The target was a DUF7793 domain-containing protein from Flavobacteriales.

Target sequence: MFFVEMPLIEHNKFSIDLIDNNFISLVINEGETIEAEDIHEIYAGYKLLVGENDYVVAVYANPFSSMSKKAREIAANEYSSPKRRKVALISNNLSHVIILSFFMNVNRPKTPIKIFKNEADAHAWLRT

Starting minibinder: MIRREDRGRYSPEEFALYMLREKIARRLASPGLSPEQREELEEILRRAAARLREHAEARARRAQ

Predicted structure:
């Protein structure tokens, strides 16, 4: 179970914070599905926190969290940006592995995305 | 300072921006910030303030 105390941006389905300069954490709450309009709010939050700088994102996916087909399409197409250098998905859940595999094969996002079971490996990769 | 009972008087985006400013102010008061971390937080504060000014201008236009 992933949780950030007093995150900079808090929503009923997710929270967004900074781990370090231009290093975003996104926590998706247990049982929540990110829909199309949620993805717009997430990216508006990113822009508030990092402006026009290059950045990386650590996504902490809690149990039973998911992302709708339409939200995946918007993330891959409308919000494709070279400024987002890397995204790490942190999860021990097979469902998130399957969702990411489907996203990579069908939506073919341009940002490098990897899934990790532990935070330390994810952070090491994001900093490369 | 936006109080919770005043939430219905502001758009959800405005409320979120006010809360963001408050959270940044708390972090800027904390010890141990590097100059780079302080500058990043101050830039976020400026962006949040600019967005709030946009909302205030839009509100004033609707009242005309």
């Amino acid at each position: 179970m992933f949780f950030v105390e007093m995150p900079l941006i808090e929503h009923n389905k997710f929270s967004i914070d900074l781990i370090d300069n231009n290093f975003i954490s996104l926590v998706i709450n247990e049982g929540e599905t990110i829909e199309a309009e949620d993805i717009h709010e997430i990216y508006a939050g990113y822009k508030l926190l990092v402006g026009e700088n290059d950045y990386v994102v650590a996504v902490y996916a809690n149990p039973f969290s998911s992302m709708s087909k339409k939200a995946r399409e918007i993330a891959a197409n409308e919000y494709s940006s070279p400024k987002r250098r890397k995204v790490a998905l942190i999860s021990n859940n097979l469902s998130h592995v399957i969702i990411l595999s489907f996203f990579m094969n069908v939506n073919r996002p341009k940002t490098p995305i990897k899934i990790f079971k532990n935070e330390a490996d994810a952070h090491a990769w994001l900093r490369t | 300072m936006i109080r919770r009972e005043d939430r219905g008087r502001y758009s959800p985006e405005e409320f979120a921006l006010y809360m963001l400013r408050e959270k940044i102010a708390r972090r800027l008061a904390s010890p141990g910030l590097s100059p780079e971390q302080r500058e990043e937080l101050e830039e976020i504060l400026r962006r949040a303030a600019a967005r709030l000014r946009e909302h205030a201008e839009a509100r004033a236009r609707r009242a005309q």

Every structure and binding outcome here was computed, and nothing was measured.

## Step 1: K23Y, R51K

On binder helix 2, K23 formed a salt bridge with target E10, hydrogen-bonded to the P7 backbone and lay against L8. Binder R51, on helix 3, grazed target L48. Against the starting sequence, K23Y with R51K likely lost heavily on binding and was discarded. No reliable pose emerged, possibly because tyrosine could not supply the charge that paired with E10.

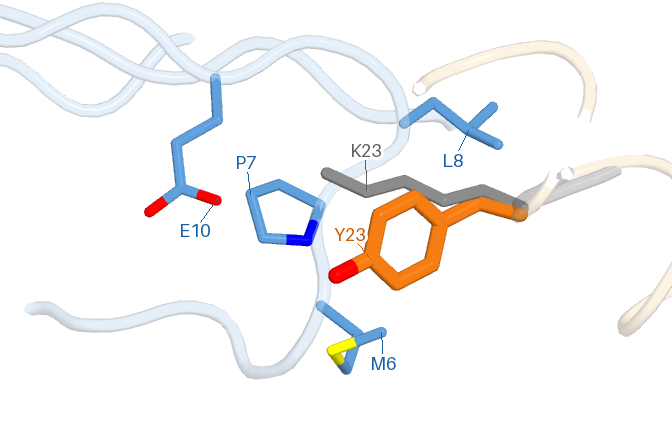
K23Y overlaid near target M6, P7, L8 and E10, with the old side chain gray, the new one orange and target residues blue. Throughout, dashed lines are the polar contacts of just the one model drawn; the text goes by what most predictions agree on, which may be fewer bonds.

## Step 2: R27A, I44V

Binder R27 (helix 2) paired with target D17, hydrogen-bonded to the M6 backbone and touched L8, while I44 (helix 3) rested on target L49. Computed binding placed the variant below the parent sequence. The binder docked differently, with A27 on target L94 and V44 on target I98 and F102, suggesting that the shorter side chains no longer secured the original site.

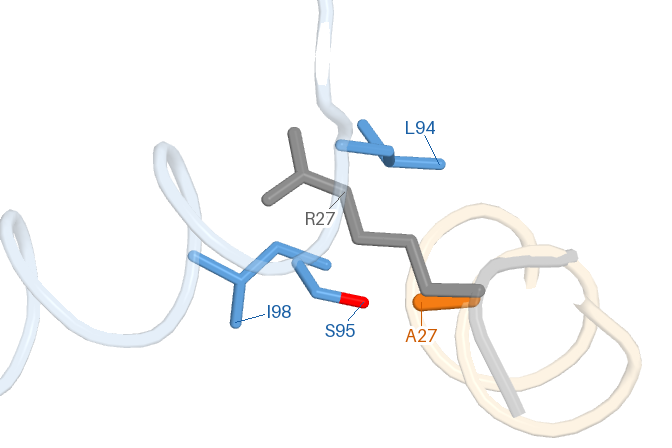
R27A near target L94, S95 and I98, with the old binder overlaid on the new pose.

## Step 3: L20R, R27K, I44P

Binder L20 (helix 2) leaned on target L8, while R27 and I44 held target D17 and L49. The binder with all three substitutions was predicted to underperform the parent sequence badly. It could not be placed with confidence. Proline may have disrupted helix 3, and arginine probably suited the hydrophobic patch poorly.

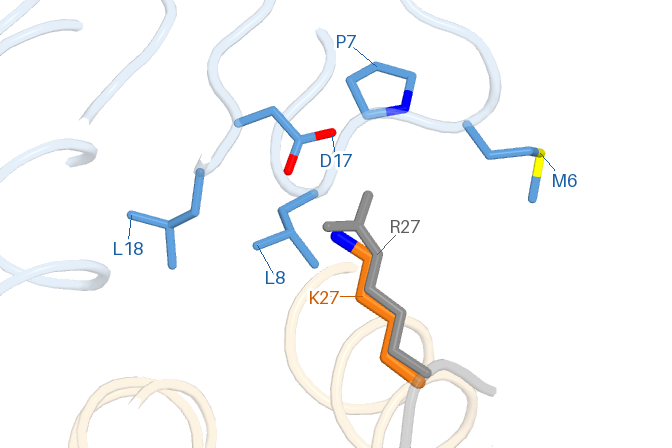
R27K overlaid near target M6, L8 and D17.

## Step 4: L17Q, L20M

Two helix 2 leucines, L17 and L20, contacted target L48 and L8, respectively. With L17Q and L20M made, recognition of the target was expected to deteriorate sharply. The binding mode was unresolved. A polar glutamine beside a target leucine may have been costly, though this step did not separate the substitutions.

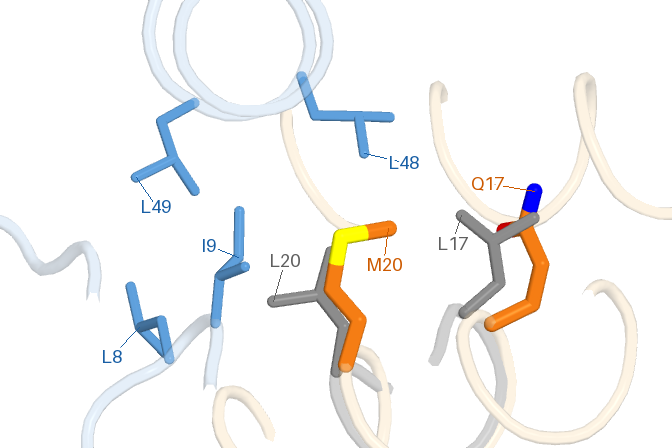
L20M and L17Q overlaid near target L8, I9, L48 and L49.

## Step 5: K23W, I24P

Binder K23 engaged target P7, L8 and E10, while its neighbor I24 only brushed L8. Set against the parent sequence, the variant showed far inferior predicted binding. No dependable complex appeared, plausibly because tryptophan removed a salt bridge while proline strained helix 2.

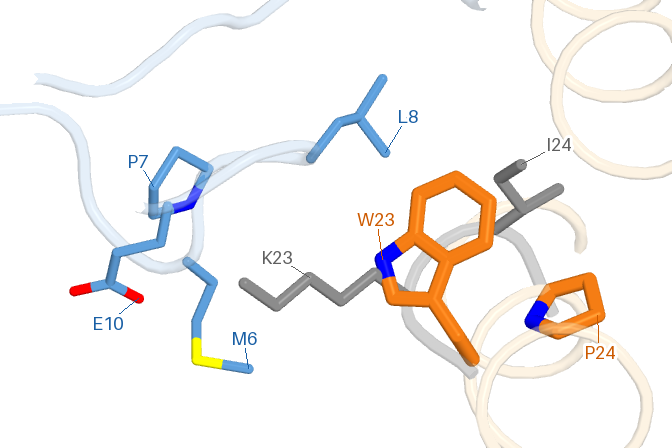
K23W and I24P overlaid near target P7, L8 and E10.

## Step 6: L20K, K23G

Binder L20 and K23 both touched target L8, and K23 also reached P7 and E10. Built from the parent sequence, this variant was modelled as much the weaker binder. Its placement was uncertain. Lysine likely brought charge onto a greasy surface, while glycine gave up side-chain contacts and may have loosened the helix.

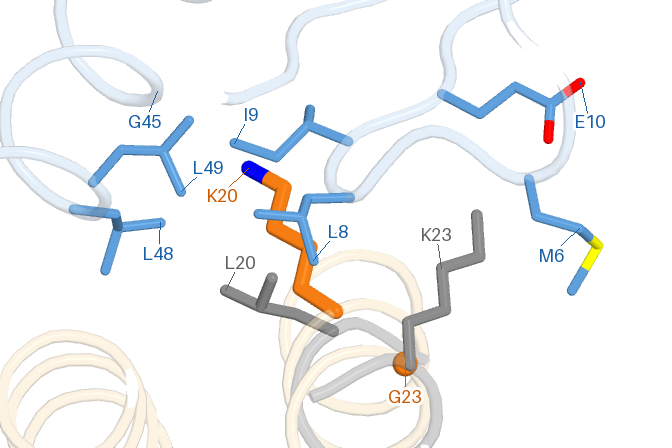
L20K and K23G overlaid near target L8, I9, E10 and L48.

## Step 7: L20Y, R27N, I44M

Binder L20 and I44 covered target L8 and L49, and R27 bonded to target M6 and D17. Against the parent sequence, the three substitutions likely lost by a wide margin. There was no trustworthy pose to inspect. Short, neutral asparagine could not replace the salt bridge, although either other change may also have hurt.

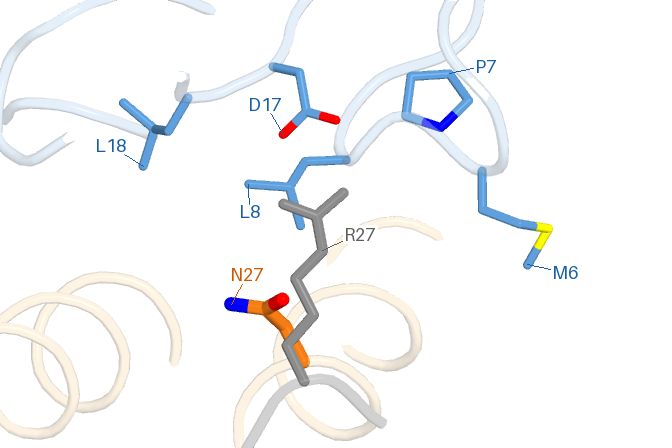
R27N overlaid near target M6, L8 and D17.

## Step 8: L20M, A48V

Binder L20 sat on target L8, and binder A48 (helix 3) lightly touched target L48. The prediction placed this pair above the parent sequence, and both were carried forward. M20 now nestled against target I9, L48 and L49, while V48 remained marginal. Flexible methionine may have fitted that patch better, though valine could have contributed. This also made L17Q the likelier problem in step 4.

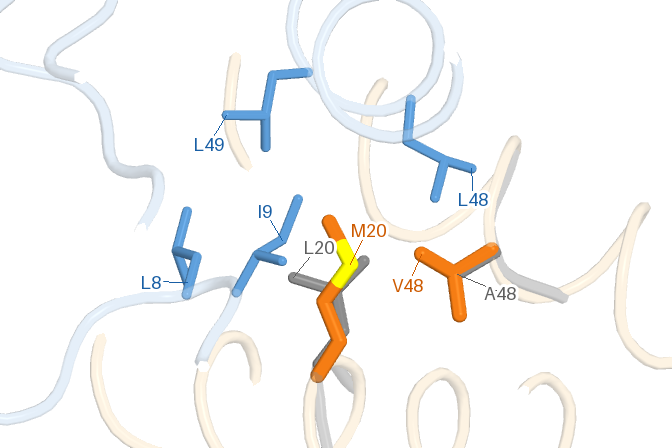
L20M and A48V near target L8, I9, L48 and L49.

## Step 9: I44H, R47M

On binder helix 3, I44 met target L49, while R47 hydrogen-bonded to the target backbone at L48 and L49 and lay against L48 and G51. The binder with I44H and R47M was predicted to fall far short of the new parent sequence. No clear docking arrangement emerged. Methionine's inability to donate those hydrogen bonds and histidine's polarity were both plausible causes.

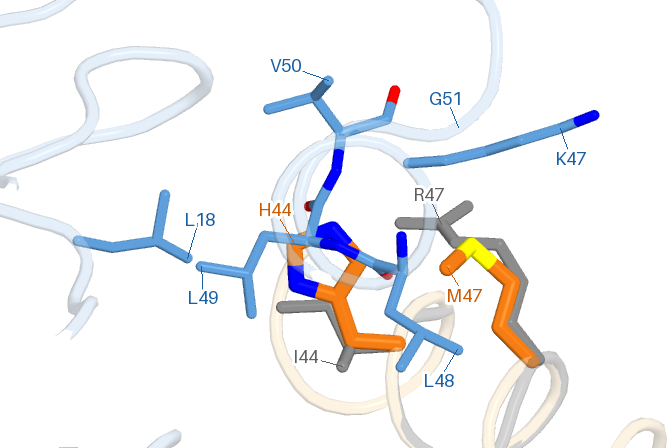
I44H and R47M overlaid near target L48, L49 and G51.

## Step 10: K23R, E40L

Binder K23 contacted target P7, L8 and E10. Binder E40 (helix 3) rested on target L18 and N21 and hydrogen-bonded to the N22 backbone. With both substitutions, recognition was expected to improve, and they joined the parent sequence.

R23 kept the P7 hydrogen bond and E10 salt bridge, and now lay along target M6, P7 and E10. L40 retained the L18 and N21 contacts without the hydrogen bond. Arginine's longer reach may have helped, as may removing a negative charge near target D20.

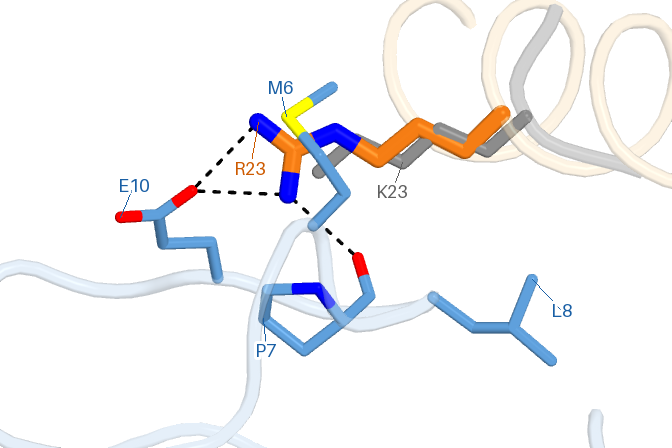
K23R near target M6, P7, L8 and E10.

## Step 11: R23K, I44K

Binder R23 spanned target M6, P7 and E10, and I44 covered target L49. Compared with the parent sequence, the variant's computed binding was far inferior. It had no convincing pose. Lysine had been tolerated at position 23 earlier, so the likelier cause was the charge of K44 against a target leucine.

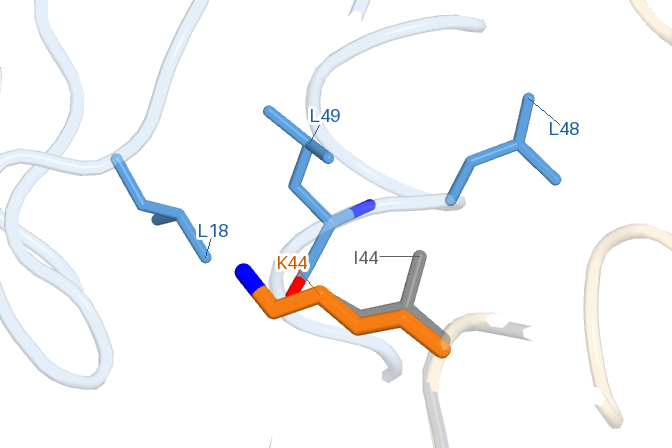
I44K overlaid near target L18, L48 and L49.

## Step 12: R26W, R27F

On binder helix 2, R26 skimmed target M6, while R27 bonded to M6 and D17. Derived from the parent sequence, the doubly aromatic variant was predicted to be a much weaker binder. Its contacts could not be assigned reliably, but phenylalanine could make neither of R27's polar bonds, which probably mattered.

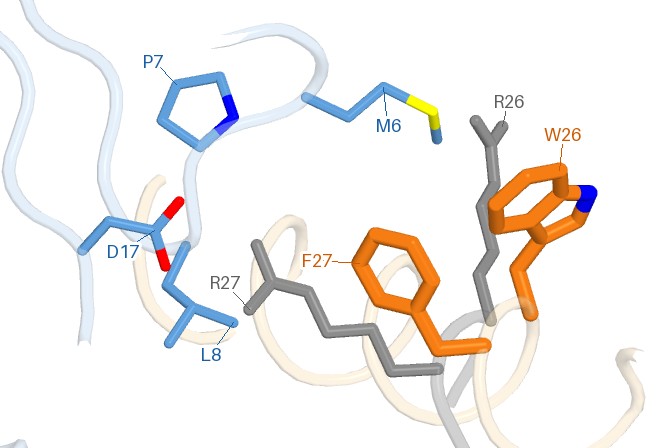
R27F and R26W near target M6, P7, L8 and D17.

## Step 13: M20E, R23A, R47N

Binder M20 occupied the target's I9, L48 and L49 patch, R23 paired with target E10, and R47 held the target backbone at L48 and L49. Against the parent sequence, this combination likely lost a great deal of binding. No pose was well supported, perhaps because a carboxylate faced hydrophobic residues just as two arginine anchors disappeared.

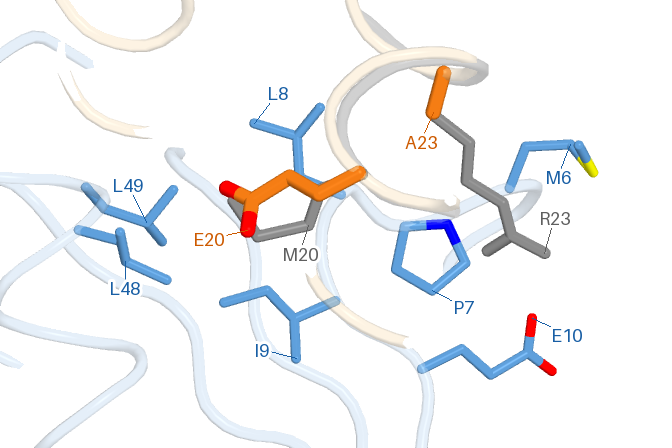
R23A and M20E overlaid near target I9, E10, L48 and L49.

## Step 14: L17I, R23A, R26K

Binder L17 touched target L48, R23 bonded to target P7 and E10, and R26 just reached target M6. Modelled binding put the variant below the parent sequence. I17 only grazed L48, A23 touched target L8, and K26 settled on M6. Those contacts apparently did not make up for the lost polar bonds and looser packing.

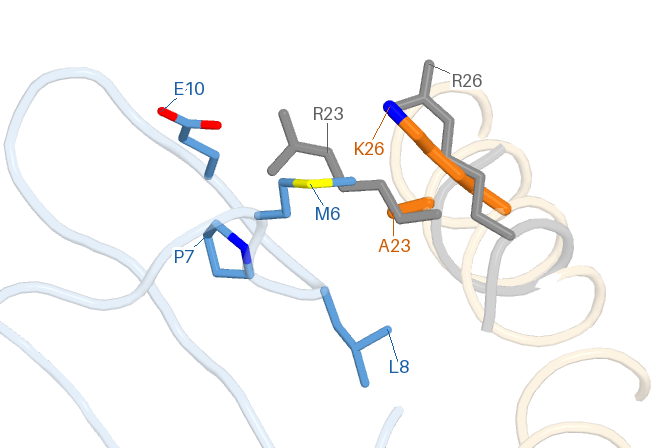
R23A and R26K near target M6, P7, L8 and E10.

## Step 15: M20F, R27W, R47L

Binder M20 contacted target I9, L48 and L49, while R27 and R47 gripped the target backbone and R27 also paired with D17. The binder with these three hydrophobic replacements was expected to underperform the parent sequence severely. Its position on the target was unclear. Losing both arginines' bonds probably hurt, and a rigid ring may have fitted position 20 poorly.

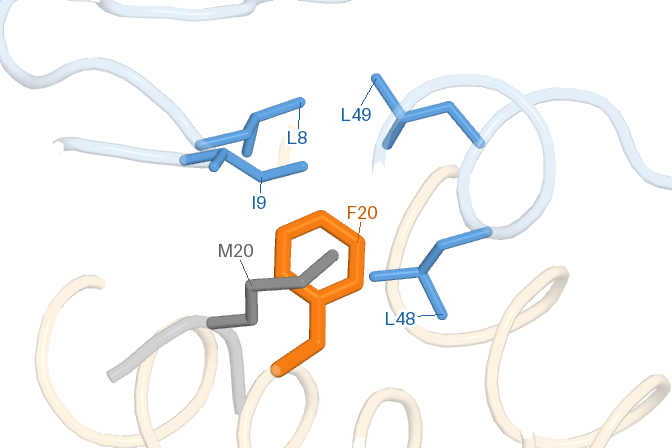
M20F near target L8, I9, L48 and L49.

## Step 16: I24V, V48F

Binder I24 and V48 made only glancing contact with target L8 and L48, respectively. With I24V and V48F, recognition was predicted to deteriorate greatly. V24 lay against L8 and F48 against L48, but binder L17 and M20 both lost their packing with L48. The bulky ring may have gained its contact by displacing them.

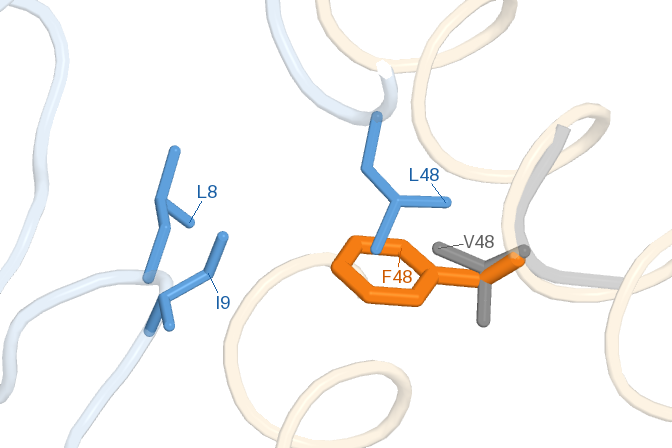
V48F near target L8, I9 and L48.

## Step 17: M20I, V48K

Binder M20 lay across target I9, L48 and L49, with V48 at the edge of that patch. Set beside the parent sequence, the variant was far inferior in modelled binding. No credible pose was found. Branched isoleucine may have lacked methionine's reach, and lysine may have put charge too near target L48.

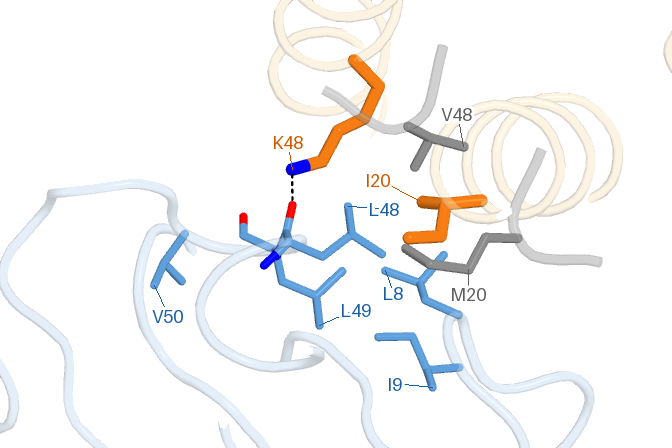
M20I and V48K overlaid near target I9, L48 and L49.

## Step 18: M19K, I24V, L40Q

Binder M19 (helix 2) had no consistent target contact, I24 brushed target L8, and L40 rested on target L18 and N21. Built from the parent sequence, this variant was the stronger predicted binder, and all three substitutions were kept.

Q40 preserved that packing and added hydrogen bonds to target N22 and to the backbones of N22 and L49. K19 and V24 only skimmed target E10 and L8. Elsewhere, binder E36 gained a backbone hydrogen bond with target N21, L17 lost its packing with target L48, and R23 stopped packing against target E10 but kept the salt bridge. Glutamine's neutral amide, which both donates and accepts hydrogen bonds, offered a plausible explanation, though it was not tested alone.

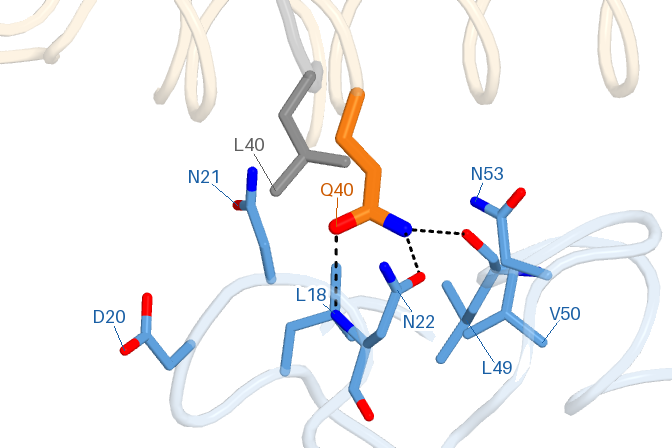
L40Q near target L18, N21, N22 and L49.

## What the predictions favored

The step 18 design was the best overall, with far better predicted binding than the start. It carried M19K, L20M, K23R, I24V, E40Q and A48V.

Final sequence: MIRREDRGRYSPEEFALYKMRERVARRLASPGLSPEQREQLEEILRRVAARLREHAEARARRAQ

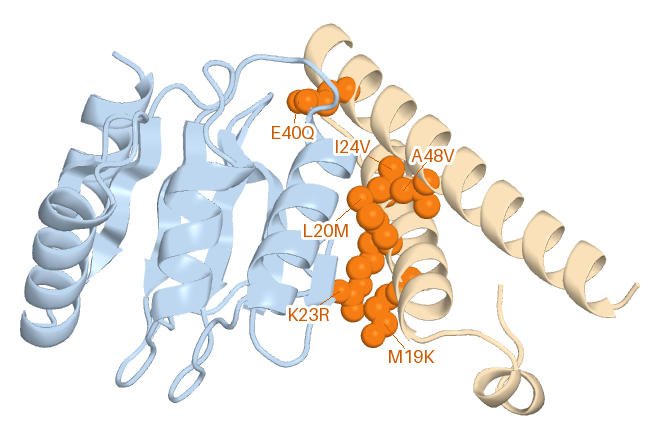
The whole final complex, with the target pale blue, the binder pale orange and side chains that differ from the start as orange spheres.

The predictions favored a hydrophobic center ringed by long polar side chains. At the center, flexible M20 covered target I9, L48 and L49, and aliphatic I44 met L49. Around it, binder R23 and R27 paired with target E10 and D17 while hydrogen-bonding to the loop backbone at P7 and M6. Binder R47 held the backbone of target K47, L48 and L49 near the end of a helix. A neutral amide at binder position 40, supported by E36, engaged the target's N21 and N22 loop.

Because substitutions always came in groups, the cautions are inferences. The predictions disfavored charge at binder positions 20 and 44, loss of the positive charge at 23, replacement of R27 or R47, a polar residue at 17, a bulky or charged one at 48, and proline or glycine within the contacting helices.